Biochemist: The target is a Knr4/Smi1-like domain-containing protein, with this sequence: MVLCRTGSLQGAANSFHKHMDKPCKGGIQMHALPNRLEEVLKEDIYKREDKGQVNEVINRLGVEVSNTFREFYYRFAGPFWEVHVPYELLDIIDEENNIEYYTIIARKEHGFPNKYLVLTEMTANAVLVLDSVTDKVYSVNFEGGDELLLNGELKESWPTFYMFLKEYFKC

The starting minibinder is: MSKVEKFEQRLKILKKKLEKIEDENQYLDAMEIFINRMLERLRRAIESEDISEEEREKLKSLYSELISYYDYLRKKYIESKNQ

Structural biologist: All the structures and binding outcomes here come from computed predictions of the interface, with no experiment behind them.

Biochemist: What does I13V+I33V do? Binder I13 rests against target E43 and I45, and binder I33 against target P86.

Structural biologist: The pair is predicted to be neutral, so the starting design remains our template. V13 keeps the same partners, while V33 only grazes P86. Trimming a methyl group from each side chain seems tolerable.

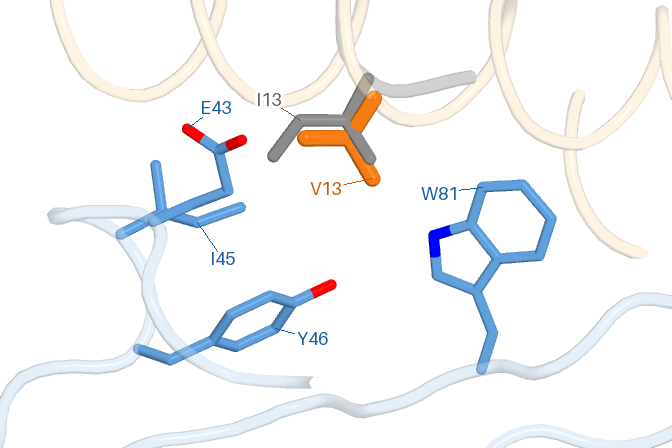
I13V beside target E43, I45, Y46 and W81, with the old side chain gray, the new one orange and target residues blue. Each close-up shows one of several predicted models, with close polar atoms joined by dashes; the text follows the consensus of the predictions, so the two can differ.

Biochemist: And Q9F? That glutamine, in the binder's first helix, touches target I45.

Structural biologist: This mutant is predicted to bind more weakly and is set aside. The ring reaches target E43 as well as I45, but binder M1 loses target D44, and binder Q26 loses target H84. Accommodating the bulk may disturb contacts elsewhere.

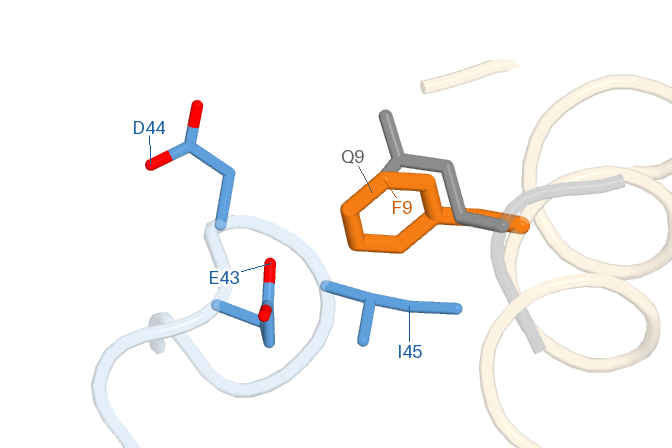
Q9F with target E43, D44 and I45.

Biochemist: What about Q9S+A45K? Binder Q9 touches target I45, and A45, in the binder's second helix, just brushes target E96.

Structural biologist: It is predicted to bind about as tightly, so the template stays. S9 hardly reaches I45, while K45 forms a salt bridge with target E95. The loss and gain may offset each other.

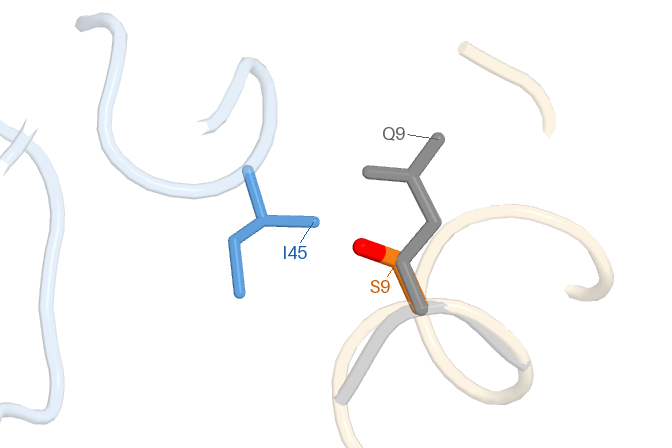
Q9S near target I45, with the old binder laid onto the new pose.

Biochemist: How does Q9F+I21T+F34P+R41S fare? Binder Q9 meets target I45, and the loop residue I21 meets target V83. In the second helix, F34 lies against target W81, Y87 and E88, while R41 touches target P79 and pairs with E88 and D94.

Structural biologist: It is predicted to be strongly deleterious and is dropped. No reliable bound arrangement emerges, so new contacts can't be described. Proline could disrupt the helix and serine cannot supply arginine's charge, but no single replacement can be blamed.

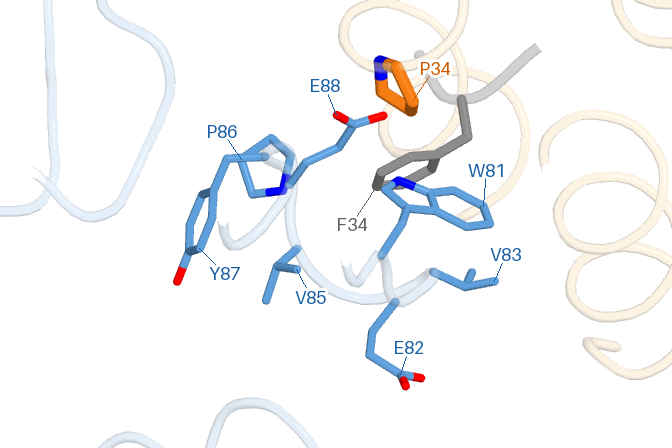
F34P with target residues including W81, Y87 and E88.

Biochemist: What happens with F7H+K20E+I33V+R37G? Binder F7 and K20 have no lasting target contact. I33 touches target P86, and R37 leans on target E88 and forms a salt bridge with E121.

Structural biologist: This mutant is predicted to bind more tightly and becomes the template. H7, V33 and G37 only skim the target, and E20 has no stable partner. Elsewhere, binder K3 pairs with target E96, and binder R10 trades target I45 and G78 for W81 and a salt bridge with D94. The benefit may come from this rearrangement, though its source isn't isolated.

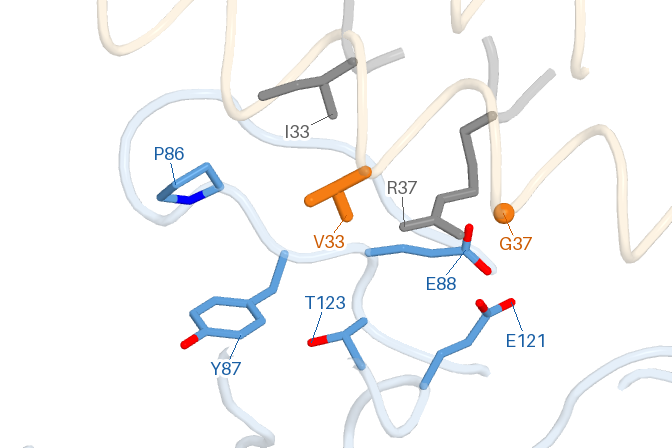
R37G and I33V with target P86, Y87, E88, E121 and T123.

Biochemist: And E40L+Y70N? These sit in the binder's second and third helices, and neither holds a target contact.

Structural biologist: Together they are predicted to be beneficial, and both enter the template. Neither new residue engages the target, so direct contacts don't explain it. Among the shifts elsewhere, binder K16 gains a salt bridge with target E43, while binder K3 loses those with target E95 and E96.

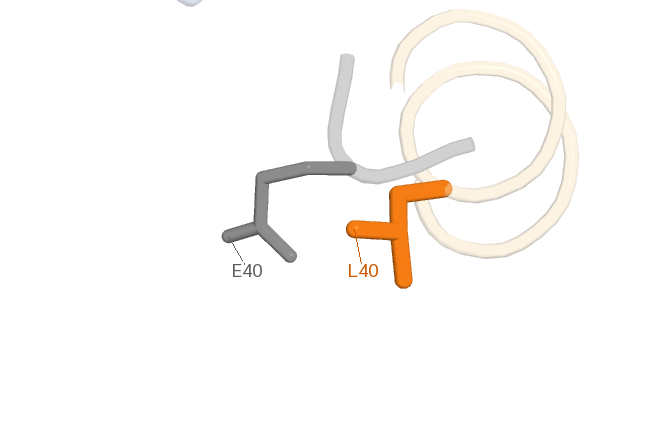
E40L, with no target residue close enough to be drawn.

Biochemist: What of E20S+R44Q? Binder E20 now lies near the like-charged target E82, and R44 lightly touches target N97.

Structural biologist: The mutant is predicted to bind far more weakly, so we keep the template. S20 grazes target V83, and Q44 grazes target E95, E96 and N97. The binder shifts: its I13 and L14 leave target W81, and its R10 loses target D94. Those losses probably outweigh any relief of charge repulsion.

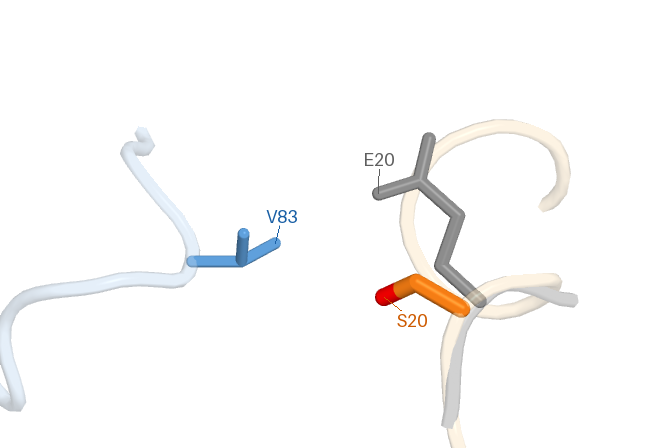
E20S near target V83, with the old binder laid onto the new pose.

Biochemist: How about F34P+R41I? Binder F34 nestles among target W81, E82, V83, P86, Y87 and E88, and R41 pairs with target E88.

Structural biologist: These replacements are predicted to be highly deleterious and aren't kept. P34 retains only W81, and I41 has no lasting partner. Losing a broad aromatic surface, losing a charge and straining the helix with proline could all contribute.

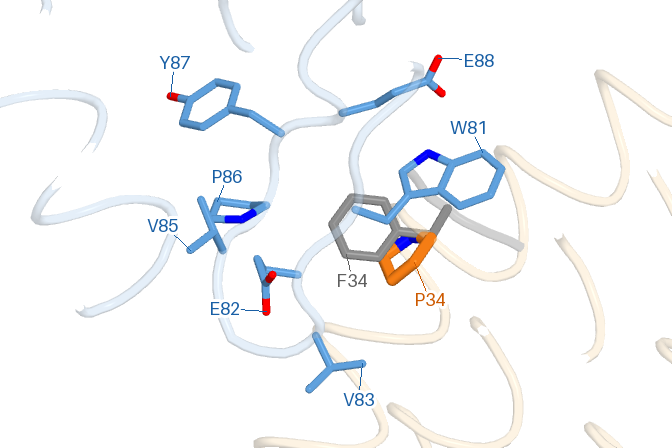
F34P beside the target loop residues W81, E82, V83 and V85 to E88.

Biochemist: What does R10E+L14F+L18V+R44Y do? Binder R10 touches target P79 and W81 and pairs with D94. Binder L14 also meets W81, while L18 and R44 brush target V83 and N97, respectively.

Structural biologist: It is predicted to bind much more weakly, leaving the template unchanged. F14 still meets W81, V18 grazes it, and Y44 rests on target E96. E10 merely brushes target I45. Reversing the charge that faces D94 is a plausible cause, although the other replacements may matter too.

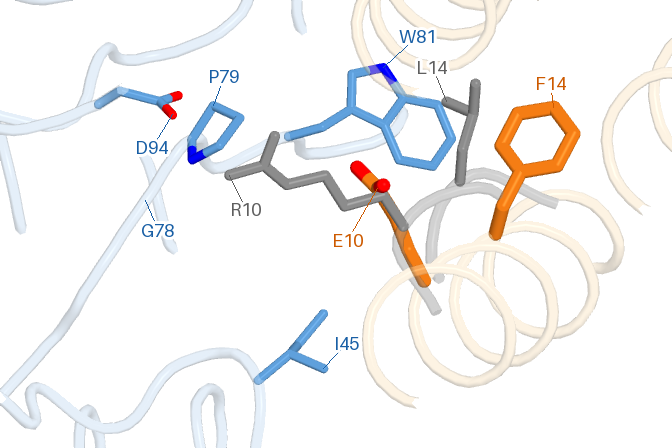
R10E and L14F with target I45, G78, P79, W81 and D94.

Biochemist: And K17S+R41M? Binder K17 forms a salt bridge with target E82, as R41 does with target E88.

Structural biologist: This pair is predicted to be severely deleterious and is discarded. The binder can't be placed on the target with any certainty. Removing positive partners for this acidic loop probably hurts, but their separate contributions are unknown.

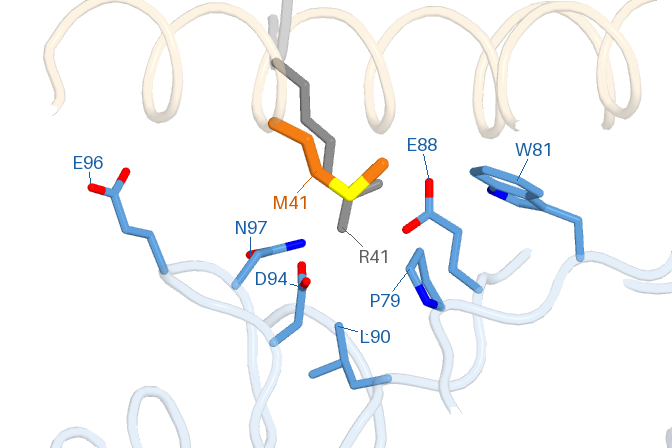
R41M with target residues including E88, D94, E96 and N97.

Biochemist: What about K6Y? That lysine in the binder's first helix makes only glancing contact with target I45.

Structural biologist: The mutant is predicted to bind more weakly, so lysine stays. Y6 skims target I45, G78, P79 and D94 without settling against them. Binder R10 gains a hydrogen bond to the P79 backbone but loses its salt bridge with D94, suggesting that the ring diverts it from a more useful partner.

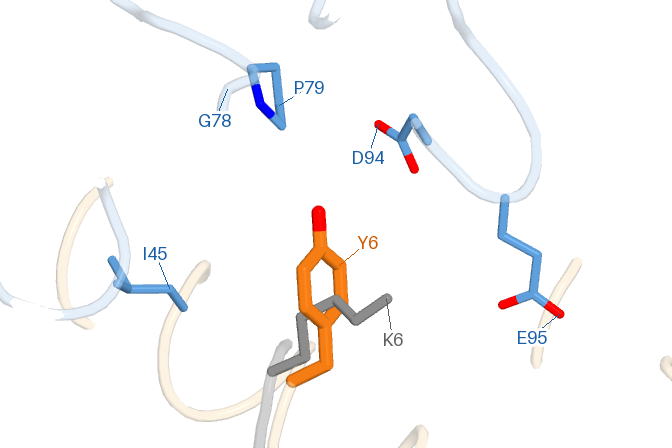
K6Y with target I45, G78, P79, D94 and E95.

Biochemist: How does R10Y+L14I+K17F+R44N fare? Binder R10 and K17 pair with target D94 and E82, respectively. R10 also touches target P79 and shares target W81 with L14, while R44 brushes target N97.

Structural biologist: It is predicted to bind far more weakly and isn't carried forward. Y10, I14 and F17 all lie against W81, and N44 grazes target E96, but the salt bridges from positions 10 and 17 are gone. Nonpolar contact may be a poor substitute for complementary charge here.

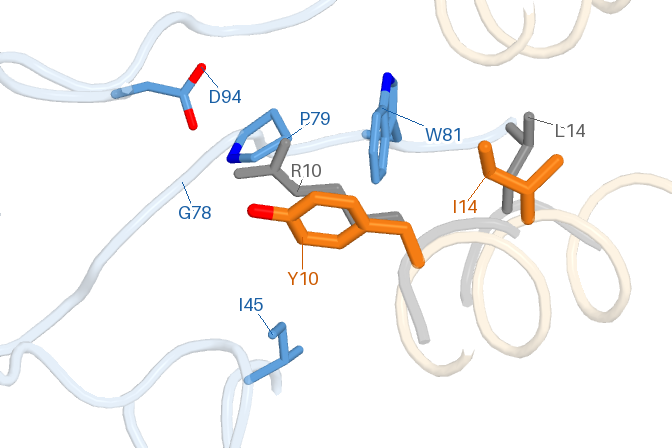
R10Y and L14I with target I45, G78, P79, W81 and D94.

Biochemist: What does I13V do alone? In this template, binder I13 touches target I45, Y46 and W81.

Structural biologist: The replacement is predicted to be beneficial and joins the template. V13 keeps Y46 and W81 and exchanges I45 for target E43. Salt bridges appear from binder K3 to target E95, and from binder K6 and R10 to target E96. The smaller side chain may let the helix settle toward that acidic loop. Since I13V+I33V is predicted to be neutral in the starting design, the benefit seems to depend on the surrounding sequence.

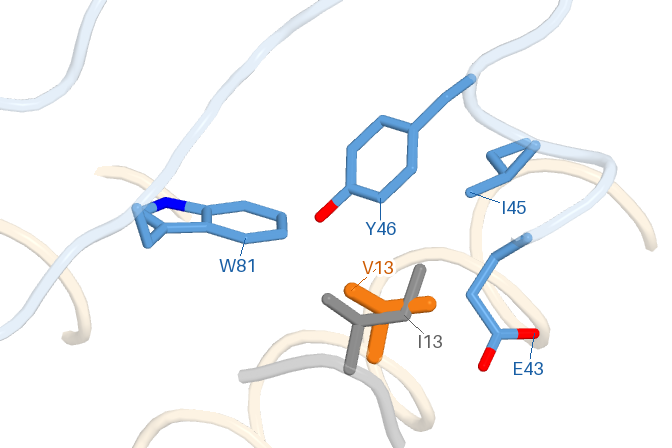
I13V with target E43, I45, Y46 and W81.

Biochemist: And R41L? Binder R41 now pairs with target E88 and D94, touches P79, E96 and N97, and hydrogen-bonds to the N97 backbone.

Structural biologist: This mutant is predicted to bind much more weakly, so arginine is retained. L41 meets target W81 instead. Although some contacts form elsewhere, binder K3, K6 and R10 lose salt bridges to target E95, E96 and D94, respectively. This replacement isolates position 41, suggesting that arginine anchors a polar network that leucine cannot support.

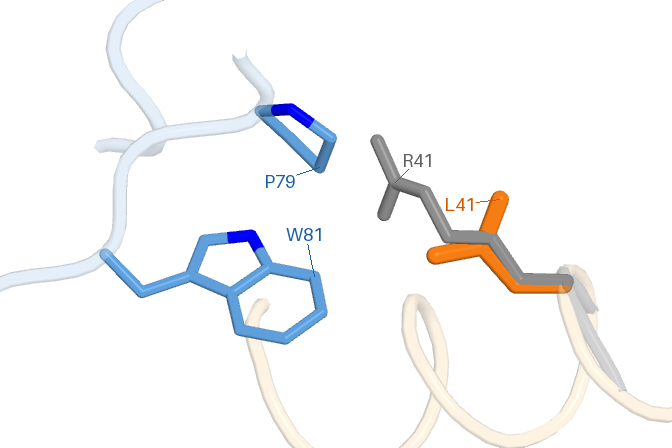
R41L near target P79 and W81, with the old binder laid onto the new pose.

Biochemist: What happens with R10E+R41E? Binder R10 pairs with target D94 and E96, and R41 with target E88 and D94.

Structural biologist: The combination is predicted to be strongly deleterious, and the template stands. No dependable complex is modelled. The glutamates would face a cluster of target carboxylates, so repulsion is the likely reason.

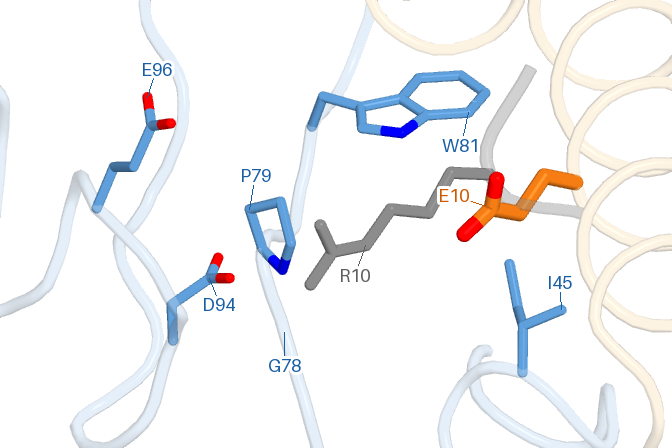
R10E with target residues including P79, W81, D94 and E96.

Biochemist: Which design comes out best overall?

Structural biologist: The one carrying F7H+I13V+K20E+I33V+R37G+E40L+Y70N. It is predicted to bind far more tightly than the starting design, with a confidently modelled interface. Its sequence is: MSKVEKHEQRLKVLKKKLEEIEDENQYLDAMEVFINGMLLRLRRAIESEDISEEEREKLKSLYSELISYNDYLRKKYIESKNQ

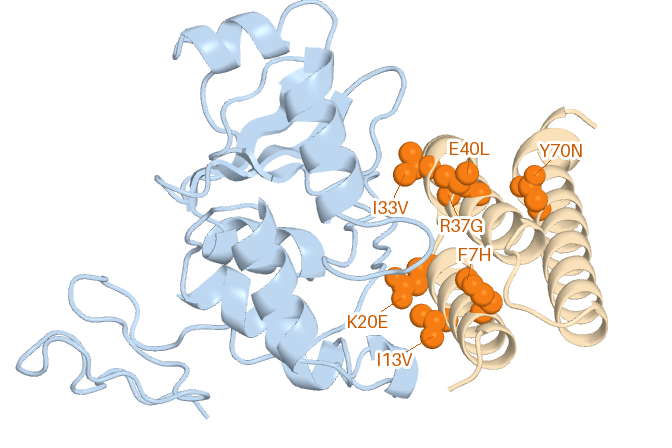
The whole final complex, with the target pale blue, the binder pale orange and side chains that differ from the start as orange spheres.

Biochemist: So what does this target want from a binder?

Structural biologist: The predictions favor positive side chains facing its acidic loops. The clearest case is binder R41, pairing with target E88 and D94. Binder R10, facing target D94 and E96, and binder K17, facing target E82, also look important, though they change only alongside other residues.

They also favor nonpolar contact around target W81: a compact valine at binder position 13, leucine at 14, and an aromatic ring at 34 that extends to target P86 and Y87. Small residues are accommodated at binder positions 33 and 37.

They disfavor removing or reversing the key positive charges, and placing aromatic bulk at binder positions 6 or 9. Proline at 34 and the pair E20S+R44Q also look best avoided, although that evidence comes only from combined replacements.